The surface this binder covers is a stretch of beta strands bordered by proline-rich loops and a bit of helix. It belongs to the tail terminator protein from Microbacteriaceae, and it presents a mix of hydrophobic side chains, charges and exposed backbone.

Target sequence: MADPLVIDSDLELFLTTWYRQALAARPEPVCAGVEVDNKEPSTGMFPARLLVIRDDGGPATSAVTGERSVGFTVLAGSKLAPKDANDLIRIVLALVVQIPGPDVPGQSPRNPVSAVLERNGPFSVVEEQDRARRFATVTFAVTPEPL

The starting minibinder, 72 residues long: MTLRELLEKYLAAPDGSEEWNELGVQAHEAGKKVKDPKEQKAILLAIIYKNWKNEPDFAGKITPEDIIAILN

Here is the predicted structure of the unmutated complex.
Amino acid sequence: MADPLVIDSDLELFLTTWYRQALAARPEPVCAGVEVDNKEPSTGMFPARLLVIRDDGGPATSAVTGERSVGFTVLAGSKLAPKDANDLIRIVLALVVQIPGPDVPGQSPRNPVSAVLERNGPFSVVEEQDRARRFATVTFAVTPEPL
Amino acid sequence: MTLRELLEKYLAAPDGSEEWNELGVQAHEAGKKVKDPKEQKAILLAIIYKNWKNEPDFAGKITPEDIIAILN
């Protein structure tokens, strides 16, 4: 077989879809009703619990695979009551190890993640608004998607 | 460990296991270091195989044996 034509994956779309499903499956109350998106609401009116996933890009790829640094931001609770934000970002990071794996047939978007390379955080972020914010980054090894 | 040994273990690693991730990290890092096009191809196809082996458009088109044979 000739090598397949491949394209760069839409990692943000994959991860937002993956986390919507993964968090909905969790029994912990803090995972209930979490909104997952690739951007914060433009109005600054946030849902009670929000996970924002941003593909910040990556260093030059090798001839073999790419690296993508992905930012995970959680907004939940308040500055004076940050427990939900702390708990949610910890669960989000705990779930990261489940992301690599073979793609599930019929899954859309397809899973491009071959490995978790690095995790940094969580970090508290200084805010002017009332919601507690926690930030972390994860670097993934990604494969191109066959067409 | 040799590249062949690495890829043999990686291709055999159980789906979703800690071993899968550890060997995947090693395969990714090897891909950044190797310069031989045959070695680069074997690593790439191993990673693609592990990600896509259950997809109908890919399943059966390449085997772990085919991938390892690239290193012969």
């Amino acid at each position: 077989m000739a090598d397949p034509l491949v394209i760069d994956s839409d990692l943000e779309l994959f991860l937002t879809t993956w986390y919507r499903q993964a968090l909905a499956a969790r029994p912990e109350p803090v995972c209930a009703g979490v909104e997952v998106d690739n951007k914060e609401p433009s109005t600054g009116m946030f849902p009670a619990r929000l996970l924002v996933i941003r593909d910040d890009g990556g260093p030059a790829t090798s001839a073999v695979t790419g690296e993508r640094s992905v930012g995970f931001t959680v907004l939940a609770g308040s500055k004076l009551a940050p427990k939900d934000a702390n708990d949610l970002i910890r669960i989000v990071l705990a779930l990261v190890v489940q992301i690599p794996g073979p793609d599930v047939p019929g899954q859309s978007p397809r899973n491009p993640v071959s490995a978790v390379l690095e995790r940094n955080g969580p970090f508290s972020v200084v805010e002017e608004q009332d919601r507690a914010r926690r930030f972390a980054t994860v670097t993934f090894a990604v494969t191109p998607e066959p067409l | 460990m040799t590249l062949r040994e690495l890829l043999e273990k990686y291709l055999a690693a159980p789906d979703g296991s800690e071993e899968w991730n550890e060997l995947g990290v090693q395969a990714h890092e090897a891909g950044k270091k190797v310069k031989d096009p045959k070695e680069q191809k074997a690593i790439l196809l191993a990673i693609i195989y592990k990600n896509w082996k259950n997809e109908p458009d890919f399943a059966g088109k390449i085997t772990p044996e085919d991938i390892i044979a690239i290193l012969n």

The binder meets the target mainly through its second and third helices. Each candidate makes one substitution in the parent, the best design so far. Every structure and binding outcome here is computed, not measured.

## Position 24

Does changing glycine 24 to leucine weaken the interaction between binder and target?

Result: Yes, it is predicted to weaken it. Gly24, in the binder's second helix, only grazes target Ala115, and with leucine the complex cannot be modelled reliably. There may be too little room for a large side chain.

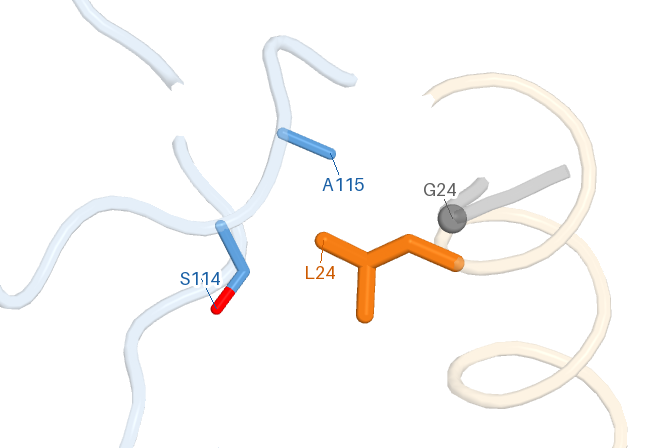
Glycine 24 to leucine near target Ser114 and Ala115, with the old residue gray, the new one orange and target residues blue. Only one of the repeated predictions is pictured each time, with dashes for its possible hydrogen bonds; the description keeps to bonds found in a majority of the models.

## Position 55

How does the glutamate 55 to tyrosine candidate stack up against the parent?

Result: Roughly level in predicted binding. The binder's loop residue Glu55 forms a salt bridge with target Arg110 but sits near the like charge of target Asp103. Tyrosine simply rests against Arg110, so losing an attraction and a repulsion together may even out. The parent stays.

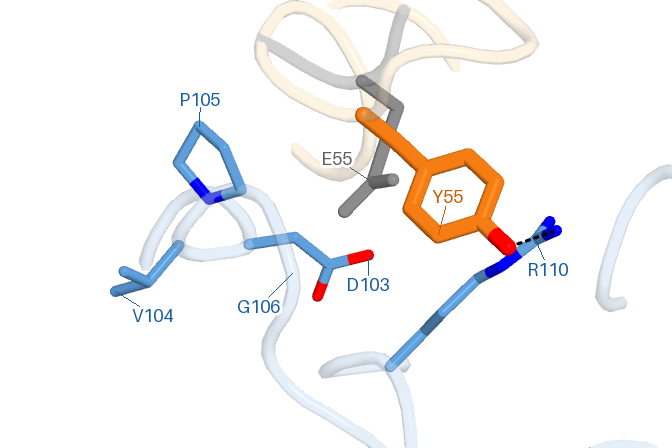
Glutamate 55 to tyrosine, with target Asp103, Pro105 and Arg110.

## Position 16

Up, down or flat: binding after changing glycine 16 to histidine?

Result: Up, as modelled. Gly16, in a binder loop, has no consistent contact with the target. Histidine lies against target Pro102 and hydrogen-bonds to the backbone of Pro100, which likely gives this loop a foothold. His16 is carried forward.

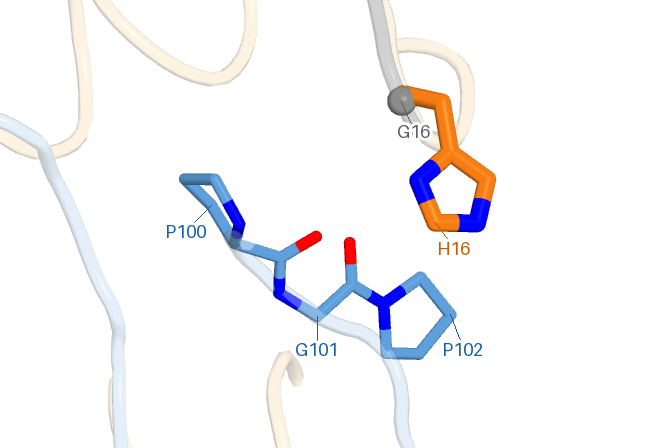
Glycine 16 to histidine, with target Pro100, Gly101 and Pro102.

## Position 47

Does changing isoleucine 47 to phenylalanine weaken the interaction?

Result: No, the predicted interaction tightens greatly. In the parent, Ile47 on the third helix touches target Thr143. Phenylalanine keeps that contact and also reaches target Val64, Thr65 and Ser114. Its broad ring seems to cover these small side chains more fully, and Phe47 joins the parent.

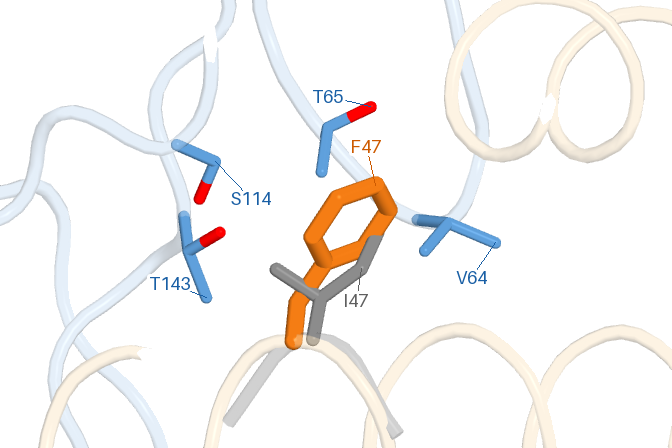
Isoleucine 47 to phenylalanine, with target Val64, Thr65, Ser114 and Thr143.

## Position 20

How does the tryptophan 20 to aspartate candidate compare with the parent?

Result: Ahead of it in computed binding. Trp20, on the second helix, leans on target Gly101 and Pro102, while aspartate only brushes Gly101. However, binder His16 gains a hydrogen bond to the backbone of target Pro102, so removing the bulky ring may let the histidine settle in. Asp20 is kept.

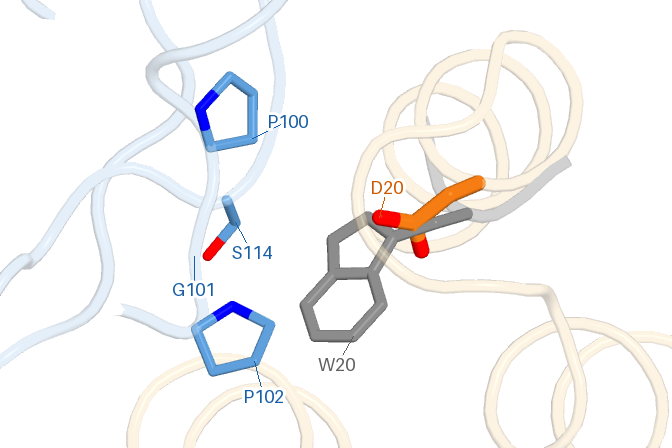
Tryptophan 20 to aspartate, with target Pro100, Gly101 and Pro102.

## Position 21

Up, down or flat: binding after changing asparagine 21 to phenylalanine?

Result: Down, by prediction. Asn21, on the second helix, touches target Val116 and hydrogen-bonds to its backbone. Phenylalanine contacts target Val97 and Pro100 instead, which apparently cannot make up for the lost bond.

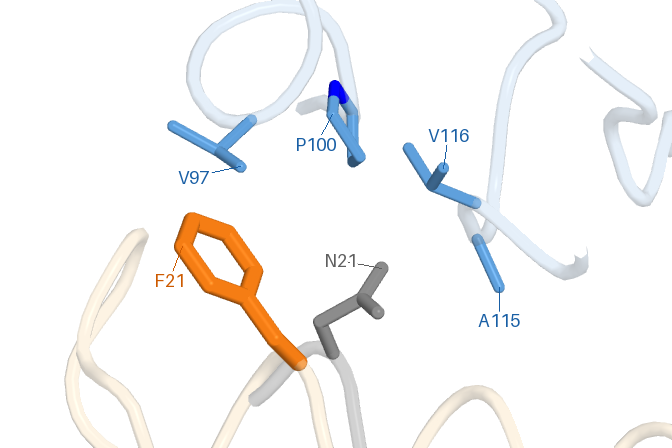
Asparagine 21 to phenylalanine, with target Val97, Pro100 and Val116.

## Position 46

Does changing alanine 46 to isoleucine weaken the interaction?

Result: Yes, the modelled interaction weakens. Neither side chain makes lasting contact with the target, but binder Gln40, Ile48 and Glu55 lose contacts with target Val64, Pro146 and Gly106, respectively. The extra bulk may act indirectly by shifting the third helix.

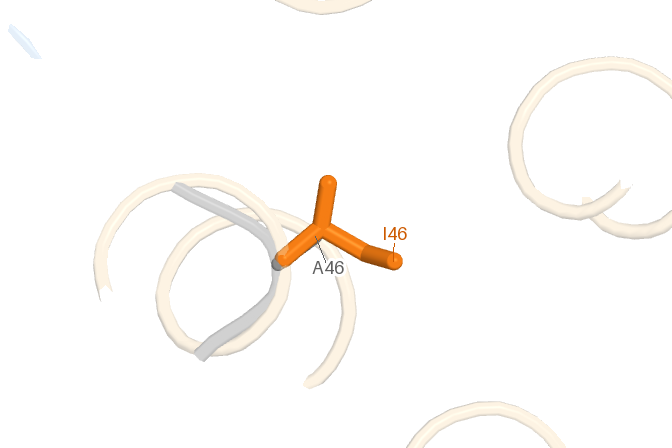
Alanine 46 to isoleucine, with no target residue close enough to draw.

## Position 47 again

How does returning phenylalanine 47 to isoleucine stack up against the parent?

Result: Behind it in predicted binding. Isoleucine holds on to target Thr143 but gives up Thr65 and Ser114, and the hydrogen bonds of nearby binder Asn51 rearrange. This again suggests that the ring's reach matters, and Phe47 stays.

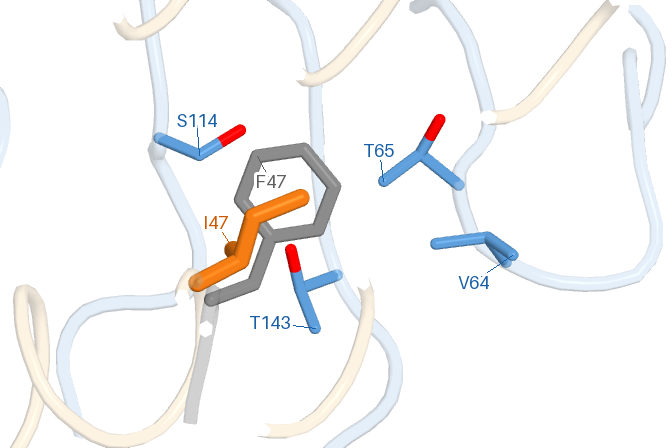
Phenylalanine 47 to isoleucine, with target Thr65, Ser114 and Thr143.

## Position 40

Up, down or flat: binding after changing glutamine 40 to tryptophan?

Result: Flat, as computed. From the third helix, both side chains rest on target Val64. The larger ring finds no additional partner, which may be why it adds nothing. The parent keeps Gln40.

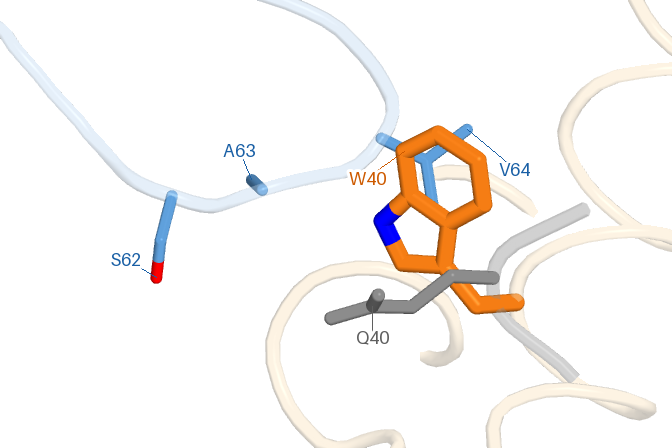
Glutamine 40 to tryptophan, with target Ser62, Ala63 and Val64.

## Position 25

Does changing valine 25 to isoleucine weaken the interaction?

Result: No, the predicted interaction is essentially unaffected. Val25, on the second helix, sits against target Leu117, and isoleucine also reaches target Val116. Either branched hydrophobic residue appears adequate for this patch, and valine remains.

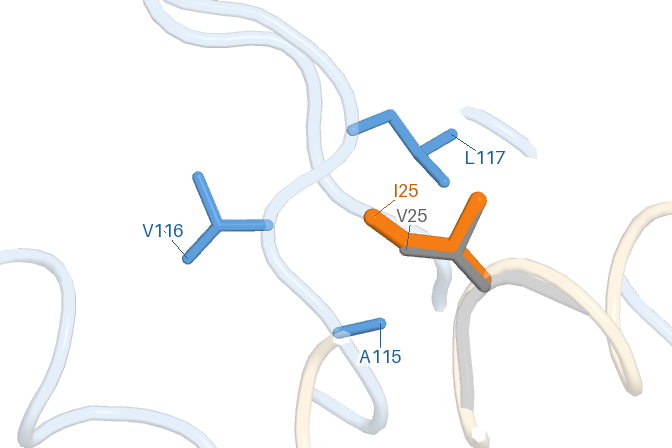
Valine 25 to isoleucine, with target Ala115, Val116 and Leu117.

## Position 44

How does the leucine 44 to alanine candidate fare against the parent?

Result: Roughly level in modelled binding. Leu44, on the third helix, contacts target Val64 and Pro144, whereas alanine scarcely reaches Val64. Several neighboring contacts also disappear, so the contacts do not explain the tie. Leu44 stays.

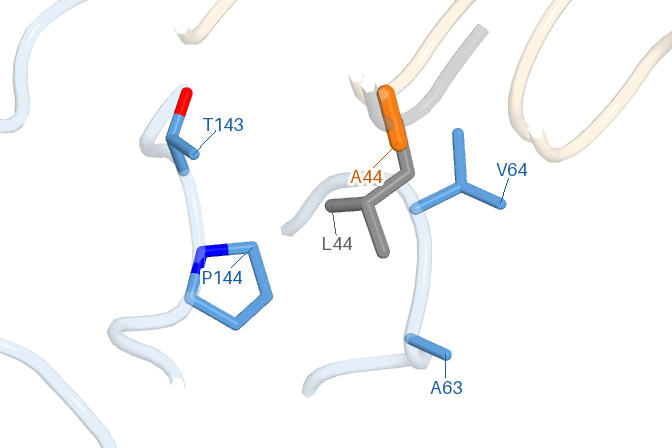
Leucine 44 to alanine, with target Val64, Thr143 and Pro144.

## Position 21 again

Up, down or flat: binding after changing asparagine 21 to isoleucine?

Result: Sharply down, by prediction. No dependable bound arrangement emerges, so the new contacts are unknown. Like phenylalanine, isoleucine has no polar group to replace the asparagine's hydrogen bond to the backbone of target Val116, a likely reason that both fall behind.

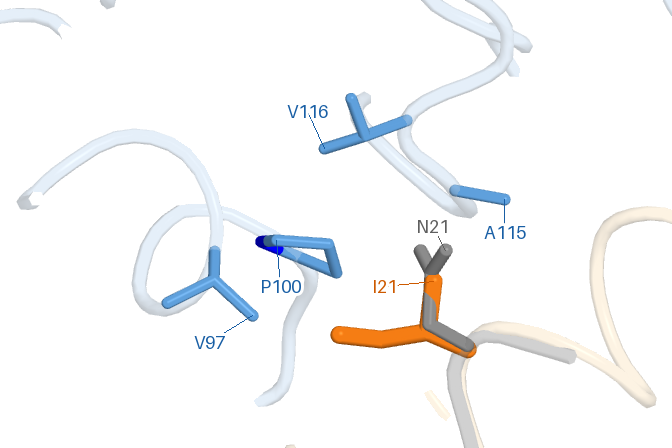
Asparagine 21 to isoleucine, laid onto the parent's pose, with target Val97, Pro100 and Val116.

## Position 16 again

Does changing histidine 16 to methionine weaken the interaction?

Result: Yes, it is expected to weaken it greatly. His16 lies against target Gly101 and Pro102 and hydrogen-bonds to the backbone at Pro100 and Pro102. Methionine trades all of this for a contact with target Gln98. This loop seems to need histidine's hydrogen-bonding ring, beyond a side chain of similar size.

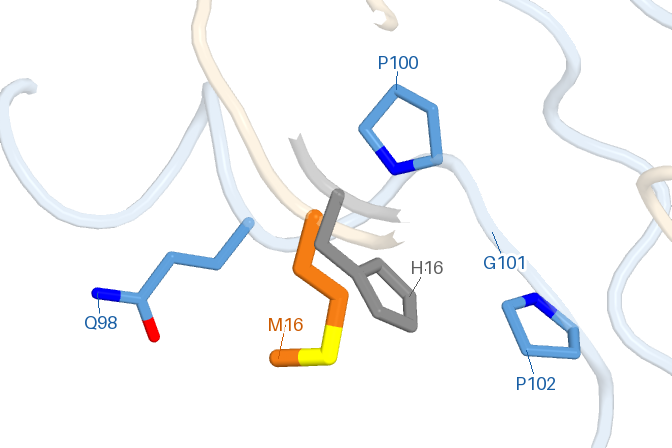
Histidine 16 to methionine, with target Gln98, Pro100, Gly101 and Pro102.

## Position 51

How does the asparagine 51 to valine candidate stack up against the parent?

Result: Behind it in computed binding. Asn51, on the third helix, hydrogen-bonds to target Ser114 and to the backbone of Asn111 and Pro112. Valine touches target Gly101, Ser114 and Thr143 but cannot make those bonds, probably leaving polar groups without partners.

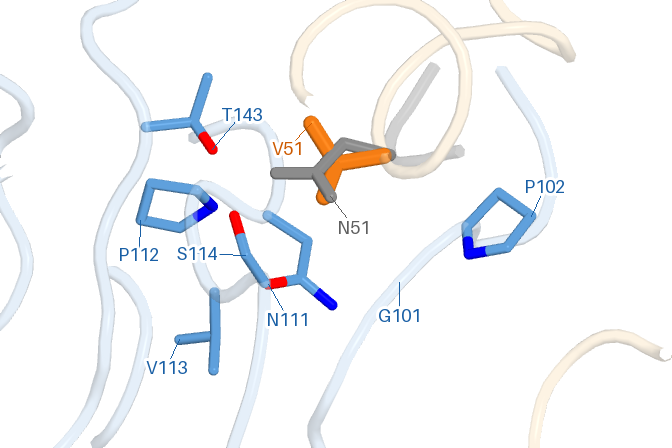
Asparagine 51 to valine, with target Gly101, Asn111, Pro112, Ser114 and Thr143.

## Position 48

Up, down or flat: binding after changing isoleucine 48 to lysine?

Result: Up, as predicted. Ile48, on the third helix, touches target Pro146, while lysine lies against target Thr143 without forming a salt bridge. Binder Asn51 also exchanges its hydrogen bonds to target Pro112 and Ser114 for ones to the backbone of Gly101 and Val113. The gain may come from this local refitting, and Lys48 is carried forward.

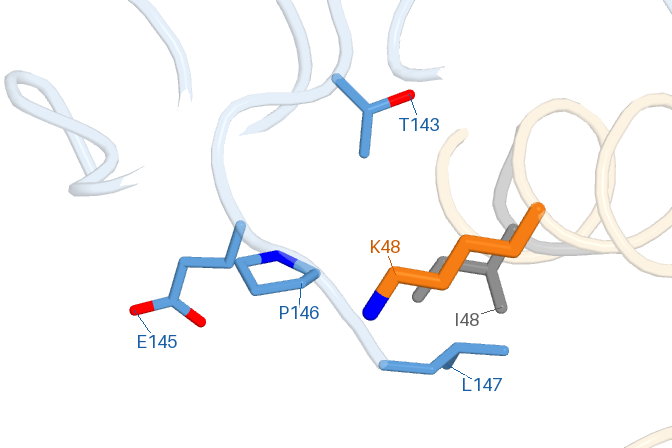
Isoleucine 48 to lysine, with target Thr143, Glu145 and Pro146.

## Position 20 again

Does changing aspartate 20 to leucine weaken the interaction?

Result: No, the modelled interaction hardly changes. Aspartate skims target Pro100, and leucine sits more fully against it. The tie suggests that the earlier gain here came from shedding tryptophan's bulk more than from adding a charge. Asp20 stays.

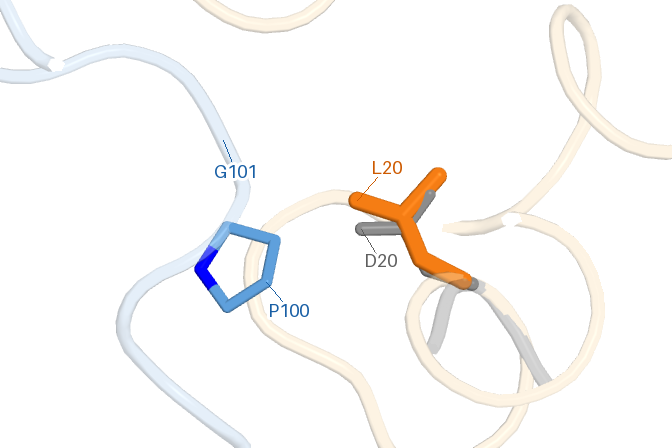
Aspartate 20 to leucine, with target Pro100 and Gly101.

## What this target wants

The best design carries glycine 16 to histidine, tryptophan 20 to aspartate, isoleucine 47 to phenylalanine and isoleucine 48 to lysine. Its interface is confidently modelled, and its predicted binding is far better than that of the starting design.

Its sequence: MTLRELLEKYLAAPDHSEEDNELGVQAHEAGKKVKDPKEQKAILLAFKYKNWKNEPDFAGKITPEDIIAILN

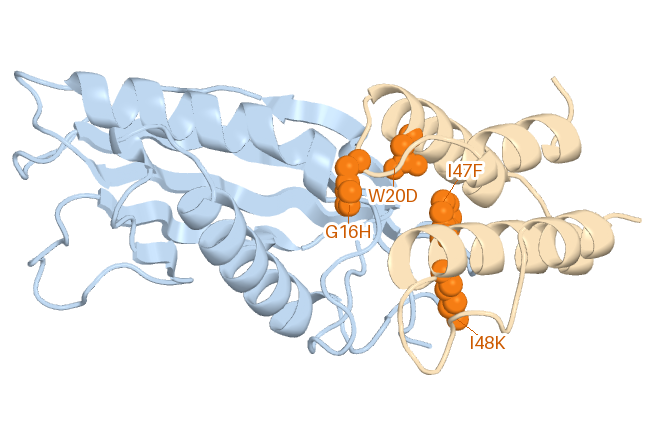
The final complex, with the target pale blue, the binder pale orange and the substituted side chains as orange spheres.

The predictions favor polar side chains that hydrogen-bond to the target's exposed backbone: histidine at binder position 16 for the target loop around Pro100 and Pro102, asparagine at 21 for target Val116, and asparagine at 51 for the target loop around Asn111. They also favor phenylalanine at 47, over target Ser114, and lysine at 48, against target Thr143.

Binder His28 and Lys32, which engage target Glu67, and binder Trp52, which rests on target Arg110 and Pro146, also line the interface, though no candidate tests them. Binder positions 25, 40, 44 and 55 tolerate the substitutions tried.

On the binder, the predictions argue against tryptophan at 20, where aspartate and leucine do about equally well, against added bulk at 24 and 46, and against hydrophobic replacements for the hydrogen-bonding residues at 16, 21 and 51.